Scientist: The target is a transcriptional regulator, or possibly one domain of it: MTDETLEEACRALEQQYDAESDSVEGLEERRPADETVTTQETVFGALANDHRVRILEALRDGELCACELQVVLEAPQSTVATHLRTLRDAGLVKTRKKGKWTYYRIADTAVFELLDVAAVVETPTE

The starting design is an antibody Fv, numbered sequentially along each chain: VH: EVQLVESGGGLVQPGGSLRLSCAASGFSISDYEIHWVRQAPGKGLEWVASINIDGGYTSYADSVKGRFTISADTSKNTAYLQMNSLRAEDTAVYYCAREPDYDDDKVNRDIVFAYWGQGTLVTVSS VL: DIQMTQSPSSLSASVGDRVTITCRASQSIRSYLAWYQQKPGKAPKLLIYSASSLQSGVPSRFSGSRSGTDFTLTISSLQPEDFATYYCQQGLVDPLTFGQGTKVEIK

Predicted starting complex, target first:
Amino acid sequence: MTDETLEEACRALEQQYDAESDSVEGLEERRPADETVTTQETVFGALANDHRVRILEALRDGELCACELQVVLEAPQSTVATHLRTLRDAGLVKTRKKGKWTYYRIADTAVFELLDVAAVVETPTE
Amino acid sequence: EVQLVESGGGLVQPGGSLRLSCAASGFSISDYEIHWVRQAPGKGLEWVASINIDGGYTSYADSVKGRFTISADTSKNTAYLQMNSLRAEDTAVYYCAREPDYDDDKVNRDIVFAYWGQGTLVTVSS
Amino acid sequence: DIQMTQSPSSLSASVGDRVTITCRASQSIRSYLAWYQQKPGKAPKLLIYSASSLQSGVPSRFSGSRSGTDFTLTISSLQPEDFATYYCQQGLVDPLTFGQGTKVEIK
Repeated sequence: MTDETLEEACRALEQQYDAESDSVEGLEERRPADETVTTQETVFGALANDHRVRILEALRDGELCACELQVVLEAPQSTVATHLRTLRDAGLVKTRKKGKWTYYRIADTAVFELLDVAAVVETPTE
Repeated sequence: EVQLVESGGGLVQPGGSLRLSCAASGFSISDYEIHWVRQAPGKGLEWVASINIDGGYTSYADSVKGRFTISADTSKNTAYLQMNSLRAEDTAVYYCAREPDYDDDKVNRDIVFAYWGQGTLVTVSS
Repeated sequence: DIQMTQSPSSLSASVGDRVTITCRASQSIRSYLAWYQQKPGKAPKLLIYSASSLQSGVPSRFSGSRSGTDFTLTISSLQPEDFATYYCQQGLVDPLTFGQGTKVEIK
């Protein structure tokens, strides 16, 4: 389909919207806010990893330090530290210091809700 | 001696702005989370916001998100709550609060408030 | 959000009575529960943290316990200075939430 043919099709669609009292302006209002999409992308990107989901599930029951998370994940310190940084930068976990230790906790109940909803979505595989 | 002293409360019209201060002494606000908790007249306690300077994050209740901003000035050892677009339901006594002292031999994991200021009254009325 | 439901809303009791206040969490919070006492015109005062740990300076007549998502504050022998409003608070995750309060009044 040439560019000229595509322009003709788009023009016909615009005429249809005008005739049916719908408008192309109504479609423009369906555009999401850029800030909303950026936030969603950051959060979903941080959740798209096996280790990071396991960290968040472990933290449901309260804060843990990185040493404790190494035991939970059966993973080396450098791996756990990288994932904790990704989760913190995405706003999914928070830290506080207690003496020499840094403790990590779930940032907000919204994170519980994300995990819960994700667990019940039916994926399209057999 | 750990002390928290709130100031900046007063009468303000709906839609107005007000900034509360929480002057801390006996500890560094860089070492502990500072929280704001409010209480409407005759009502219960409601958590409003928190700041963790070391961790570099803030957190807000849904009822104030987008309208209130918590901040801190470490050189003055003072936390602030900037309240914009005030509504009648924001009328309350506002307390700042801090978690318990850390014990090197025993580390609790819950978020609780051992130290409270005296409170400052904010009245939002025509 | 995690809702904290206190009962009763109020109670009347005499000096020397055993008083029990309950708090239920809408989901598991493990033992991350605090109890506060508040007198009129004053800031809340921490009594119990971690469900059952007594805060320094709090009389031993106060105790806390947990059974699943049900938490109990007990005053073994009520004193005149214990007439106040009591609040529970979950300390697991933001937003931090409080129970509605229980007012303990003199009979």

How does it sit?

Colleague: The heavy-chain loops cover basic target strands carrying K94, R96, K97, K98 and R105, while heavy-chain R109 reaches the target's E63 and E68. The light chain meets target D61 and the stretch from I106 to F112. All structures and binding outcomes here are computed, not measured.

Scientist: Would heavy-chain E33Q be a gain or a loss for binding?

Colleague: A predicted loss. In CDR-H1, E33 forms a salt bridge with target R105, whereas neutral glutamine only rests against target R96. Light-chain D94 picks up R105, apparently without compensating.

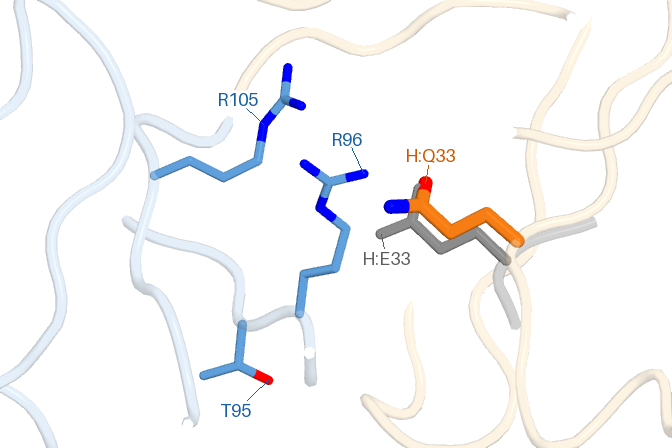
Heavy-chain E33Q near target R96 and R105, with the old side chain gray, the new orange and the target blue. Here and below, any dashes link polar atoms that lie close in one sampled model; the text follows the consensus of the predictions, so the two can differ.

Scientist: Is the interaction likely to be reinforced by light-chain Y32F+L92F+V93S+D94N?

Colleague: No, likely badly undermined, with no reliable pose. These replacements remove the charge facing target K94 and shrink the side chain touching target I106 and F112, but their effects cannot be separated.

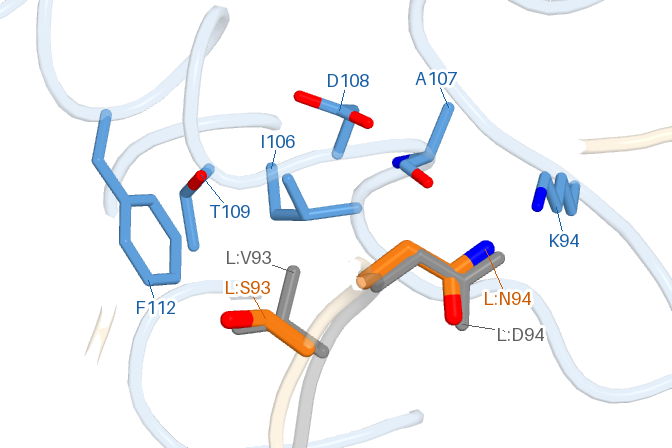
Light-chain V93S+D94N laid onto the reference pose near target K94, I106 and F112.

Scientist: How does heavy-chain R109K with light-chain V93I rate?

Colleague: It is predicted to hurt. Lysine keeps the bonds to target E63, E68 and R96 and adds contact with Y103, and isoleucine keeps valine's partners. Light-chain I2 leaves target T109, but the contacts hardly explain the drop.

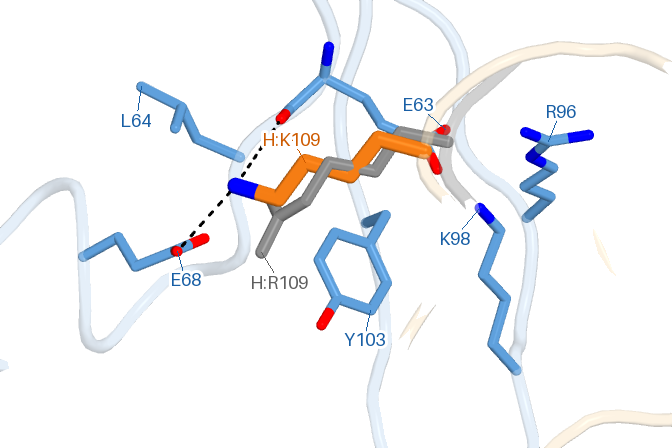
Heavy-chain R109K among target E63, E68, R96 and Y103.

Scientist: Is binding lower or higher after heavy-chain N108D with light-chain R30K?

Colleague: Lower, in the model. Aspartate adds a backbone hydrogen bond to target Y103, but lysine lacks arginine's salt bridge with target D61, and heavy-chain Y102 loses its bond to target K97. Either replacement could be responsible.

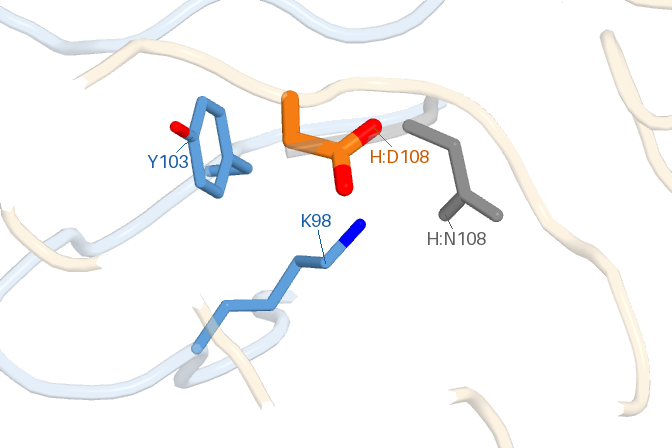
Heavy-chain N108D beside target K98 and Y103.

Scientist: Is heavy-chain S59N+I111F with light-chain Y32S+D94V bad news?

Colleague: Yes, very bad in the prediction, which finds no convincing placement. Both side chains bonding to target K94 change, as does the ring against target D61 and G62. Phenylalanine might also crowd target R105.

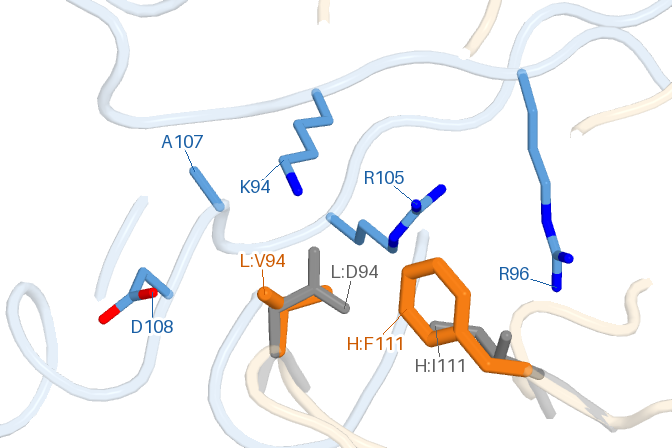
Heavy-chain I111F and light-chain D94V laid onto the reference pose near target K94 and R105.

Scientist: Would heavy-chain I111L with light-chain D94S be a gain or a loss?

Colleague: Neither, by prediction. Leucine lies against target R105 as isoleucine does. Serine drops the salt bridge with target K94 but keeps the backbone bond to T109, and heavy-chain R109 gains contact with target Y103. The starting design remains the reference.

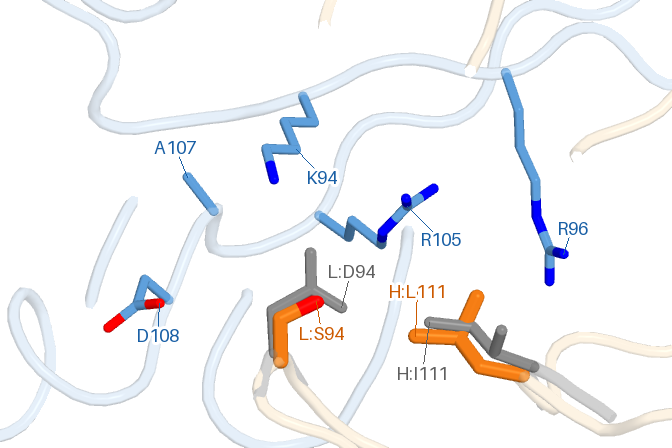
Light-chain D94S and heavy-chain I111L near target K94 and R105.

Scientist: Would heavy-chain R109K+I111D with light-chain L92W+P95K reinforce the interaction?

Colleague: No, it is likely much weakened. Aspartate pairs with target R96, K98 and R105, but heavy-chain E33 loses R105, and heavy-chain Y57 and S59 each lose a hydrogen bond. Tryptophan trades target F112 for D61 and G62, and light-chain K95 finds no steady partner. New salt bridges apparently cannot offset this rearrangement.

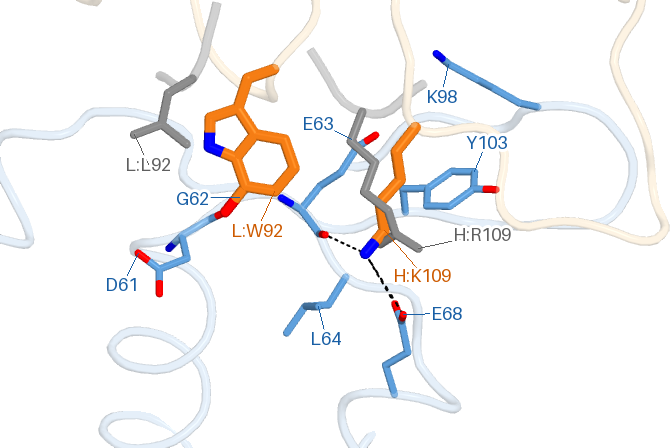
Heavy-chain R109K and light-chain L92W near target D61, G62, E63 and E68.

Scientist: Does heavy-chain D54E+Y57F help or hurt?

Colleague: It is predicted to help, and becomes the reference. In CDR-H2, glutamate still touches target K97. Phenylalanine gives up tyrosine's hydrogen bonds to target T95 and R105 but extends its packing to R88, while heavy-chain S59 releases target K94. Better ring packing may contribute, though neither replacement is isolated.

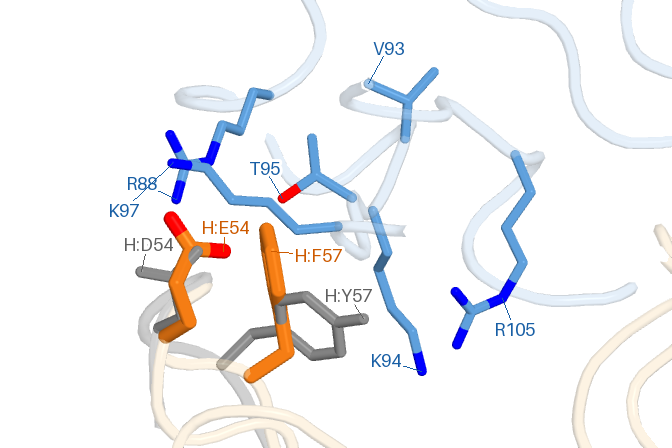
Heavy-chain D54E+Y57F beside target R88, K94, T95 and K97.

Scientist: Is binding lower or higher with heavy-chain N108D and light-chain V93S?

Colleague: Much lower, as computed. Aspartate gains a salt bridge with target K98, but serine loses valine's hold on target I106, D108, T109 and F112, and hydrogen bonds to target T95 and R96 disappear. A small polar side chain probably suits that partly hydrophobic patch poorly.

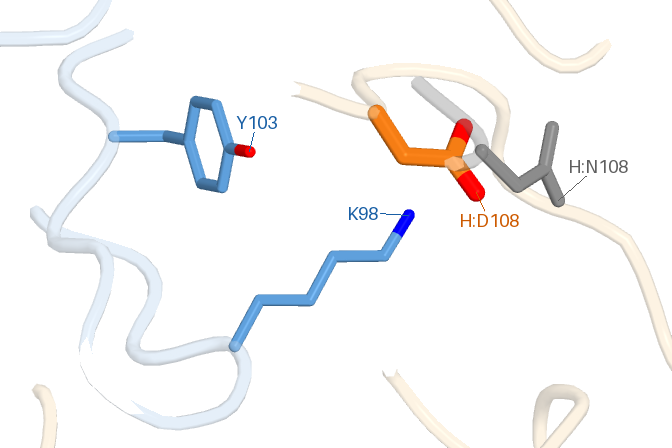
Heavy-chain N108D near target K98 and Y103, with the old binder laid onto the new pose.

Scientist: Is heavy-chain S50R+Y102Q bad news?

Colleague: Yes, the predicted loss is large, and the pose is uncertain. Arginine puts a bulky positive group where serine only grazes target K94, and glutamine removes the ring against target K98. Repulsion is a plausible cause.

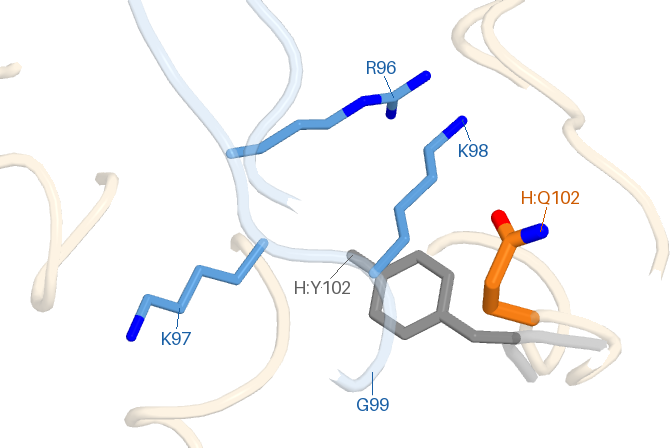
Heavy-chain Y102Q laid onto the reference pose near target K97, K98 and G99.

Scientist: Would light-chain D94E be a gain or a loss?

Colleague: A predicted gain, and the new reference. This CDR-L3 residue keeps its salt bridge with target K94 and backbone bond to T109, and now also pairs with R105. Glutamate's extra carbon seems to let it span both positive groups. Heavy-chain S59 regains target K94 too.

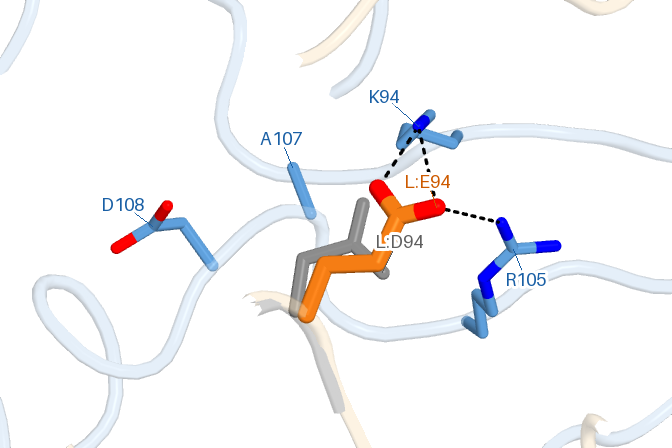
Light-chain D94E near target K94 and R105.

Scientist: Is the interaction reinforced by heavy-chain V107I with light-chain E94D?

Colleague: No, likely undermined. Isoleucine touches target Y103 just as valine does, while aspartate lets go of target R105 and heavy-chain S59 loses target K94. This mirrors the previous design, pointing to the shorter acid.

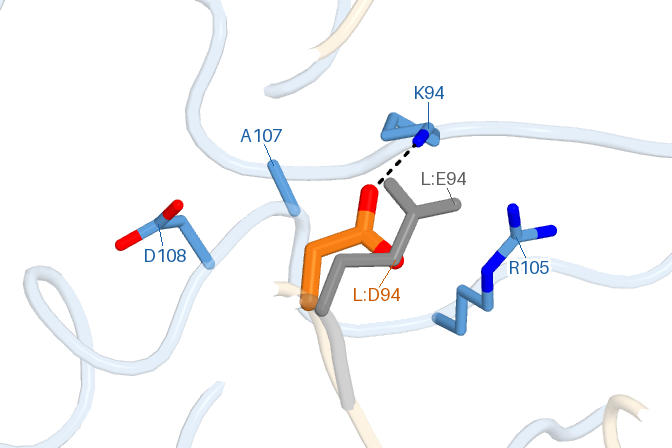
Light-chain E94D near target K94 and R105.

Scientist: How does heavy-chain S59D+Y102H+N108M with light-chain E94D rate?

Colleague: It is predicted to hurt greatly, leaving no trustworthy pose. Two residues facing target K94 and two facing K98 change together. The shorter light-chain acid probably contributes, but the blame cannot be divided.

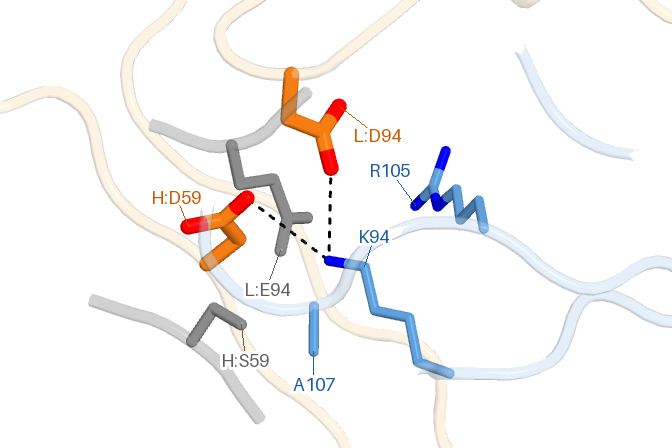
Light-chain E94D and heavy-chain S59D laid onto the reference pose near target K94 and R105.

Scientist: Is binding lower or higher after heavy-chain F57W+V107D+I111L with light-chain R30S?

Colleague: Higher, by prediction, so this becomes the reference. Tryptophan leaves target R88, lies against K94 and R105, and hydrogen-bonds to the T95 backbone. Leucine stays on target R105, aspartate leaves Y103, and serine only brushes D61. A broad ring suits long basic side chains and may explain the gain, but it is not tested alone.

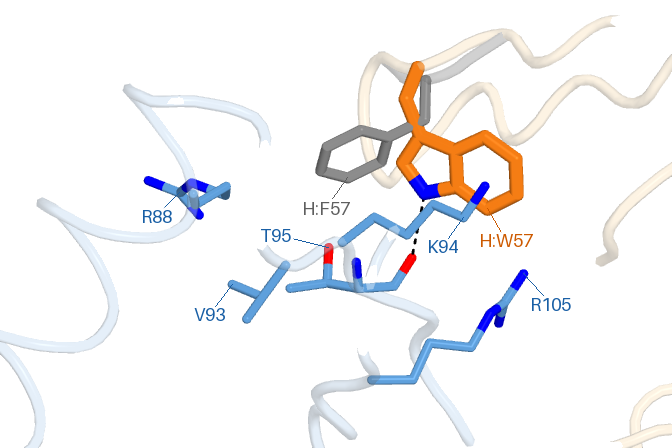
Heavy-chain F57W beside target K94, T95 and R105.

Scientist: Is heavy-chain D110Y with light-chain S30E bad news?

Colleague: Yes, in the model. Glutamate brings negative charge close to target D61, which probably repels it. Tyrosine keeps the backbone bond to target R96, but neighbouring CDR-H3 bonds shift, with heavy-chain R109 losing its own bond to R96.

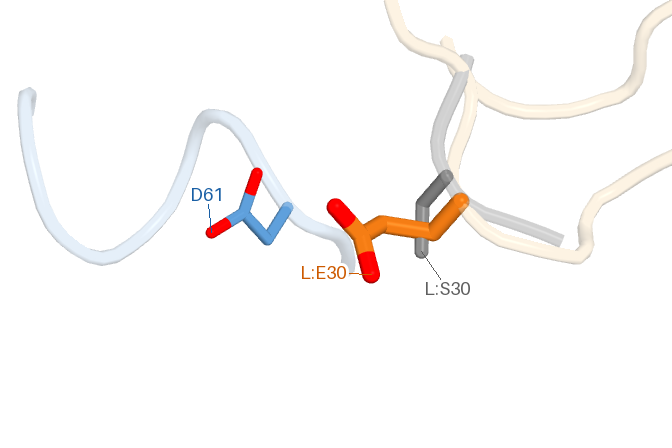
Light-chain S30E beside target D61.

Scientist: Would heavy-chain Y102P with light-chain Y32H be a gain or a loss?

Colleague: Neither is predicted, so the reference stays. Proline gives up most contact with target K98 and G99. Histidine keeps the hydrogen bond to the target's D61 backbone but loses the packing on D61 and G62. Neither tyrosine seems essential here.

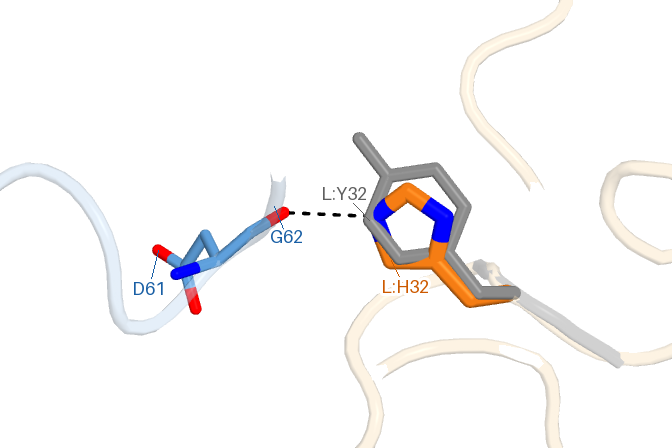
Light-chain Y32H beside target D61 and G62.

Scientist: Would heavy-chain E54W reinforce the interaction?

Colleague: No, it is likely left about as is. Tryptophan spreads from target K97 onto T95, R96 and T102, so broader contact alone seems not to be enough.

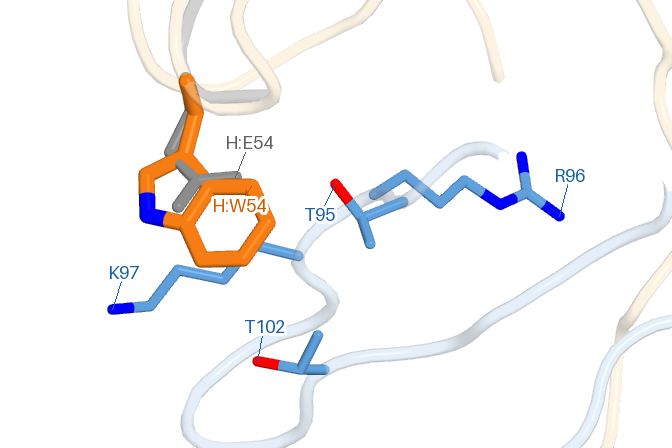
Heavy-chain E54W near target T95, R96, K97 and T102.

Scientist: Which design is best overall?

Colleague: The one carrying heavy-chain D54E+Y57W+V107D+I111L and light-chain R30S+D94E. It has a confidently modelled interface and is predicted to bind far better than the start: VH: EVQLVESGGGLVQPGGSLRLSCAASGFSISDYEIHWVRQAPGKGLEWVASINIEGGWTSYADSVKGRFTISADTSKNTAYLQMNSLRAEDTAVYYCAREPDYDDDKDNRDLVFAYWGQGTLVTVSS VL: DIQMTQSPSSLSASVGDRVTITCRASQSISSYLAWYQQKPGKAPKLLIYSASSLQSGVPSRFSGSRSGTDFTLTISSLQPEDFATYYCQQGLVEPLTFGQGTKVEIK

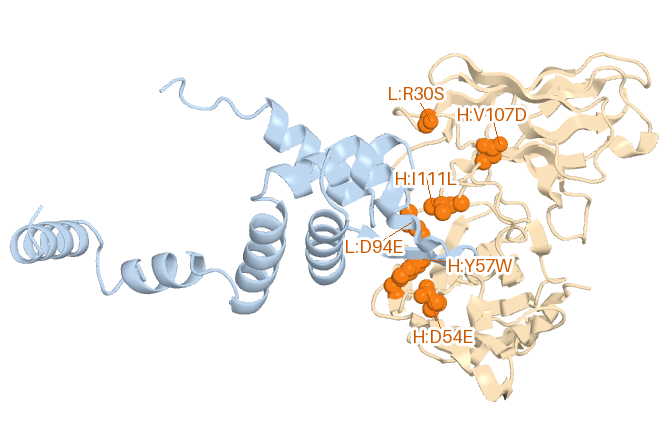
The final complex, with the target pale blue, the binder pale orange and side chains that differ from the start as orange spheres.

Scientist: What does this target want from a binder?

Colleague: The predictions favor well-placed acids against its basic strands: heavy-chain E33 for target R105, and glutamate at light-chain 94 for both K94 and R105. Those two replacements are each tested singly. Evidence from combined replacements supports an aromatic at heavy-chain 57, valine at light-chain 93 against target I106 and F112, and arginine at heavy-chain 109 facing target E68. Heavy-chain 111 accepts leucine or isoleucine, while heavy-chain 54 and 102 and light-chain 32 allow some variety.

They disfavor neutralizing heavy-chain E33 or shortening light-chain E94 and, less certainly, serine at light-chain 93, an acid beside target D61, or arginine crowding target K94.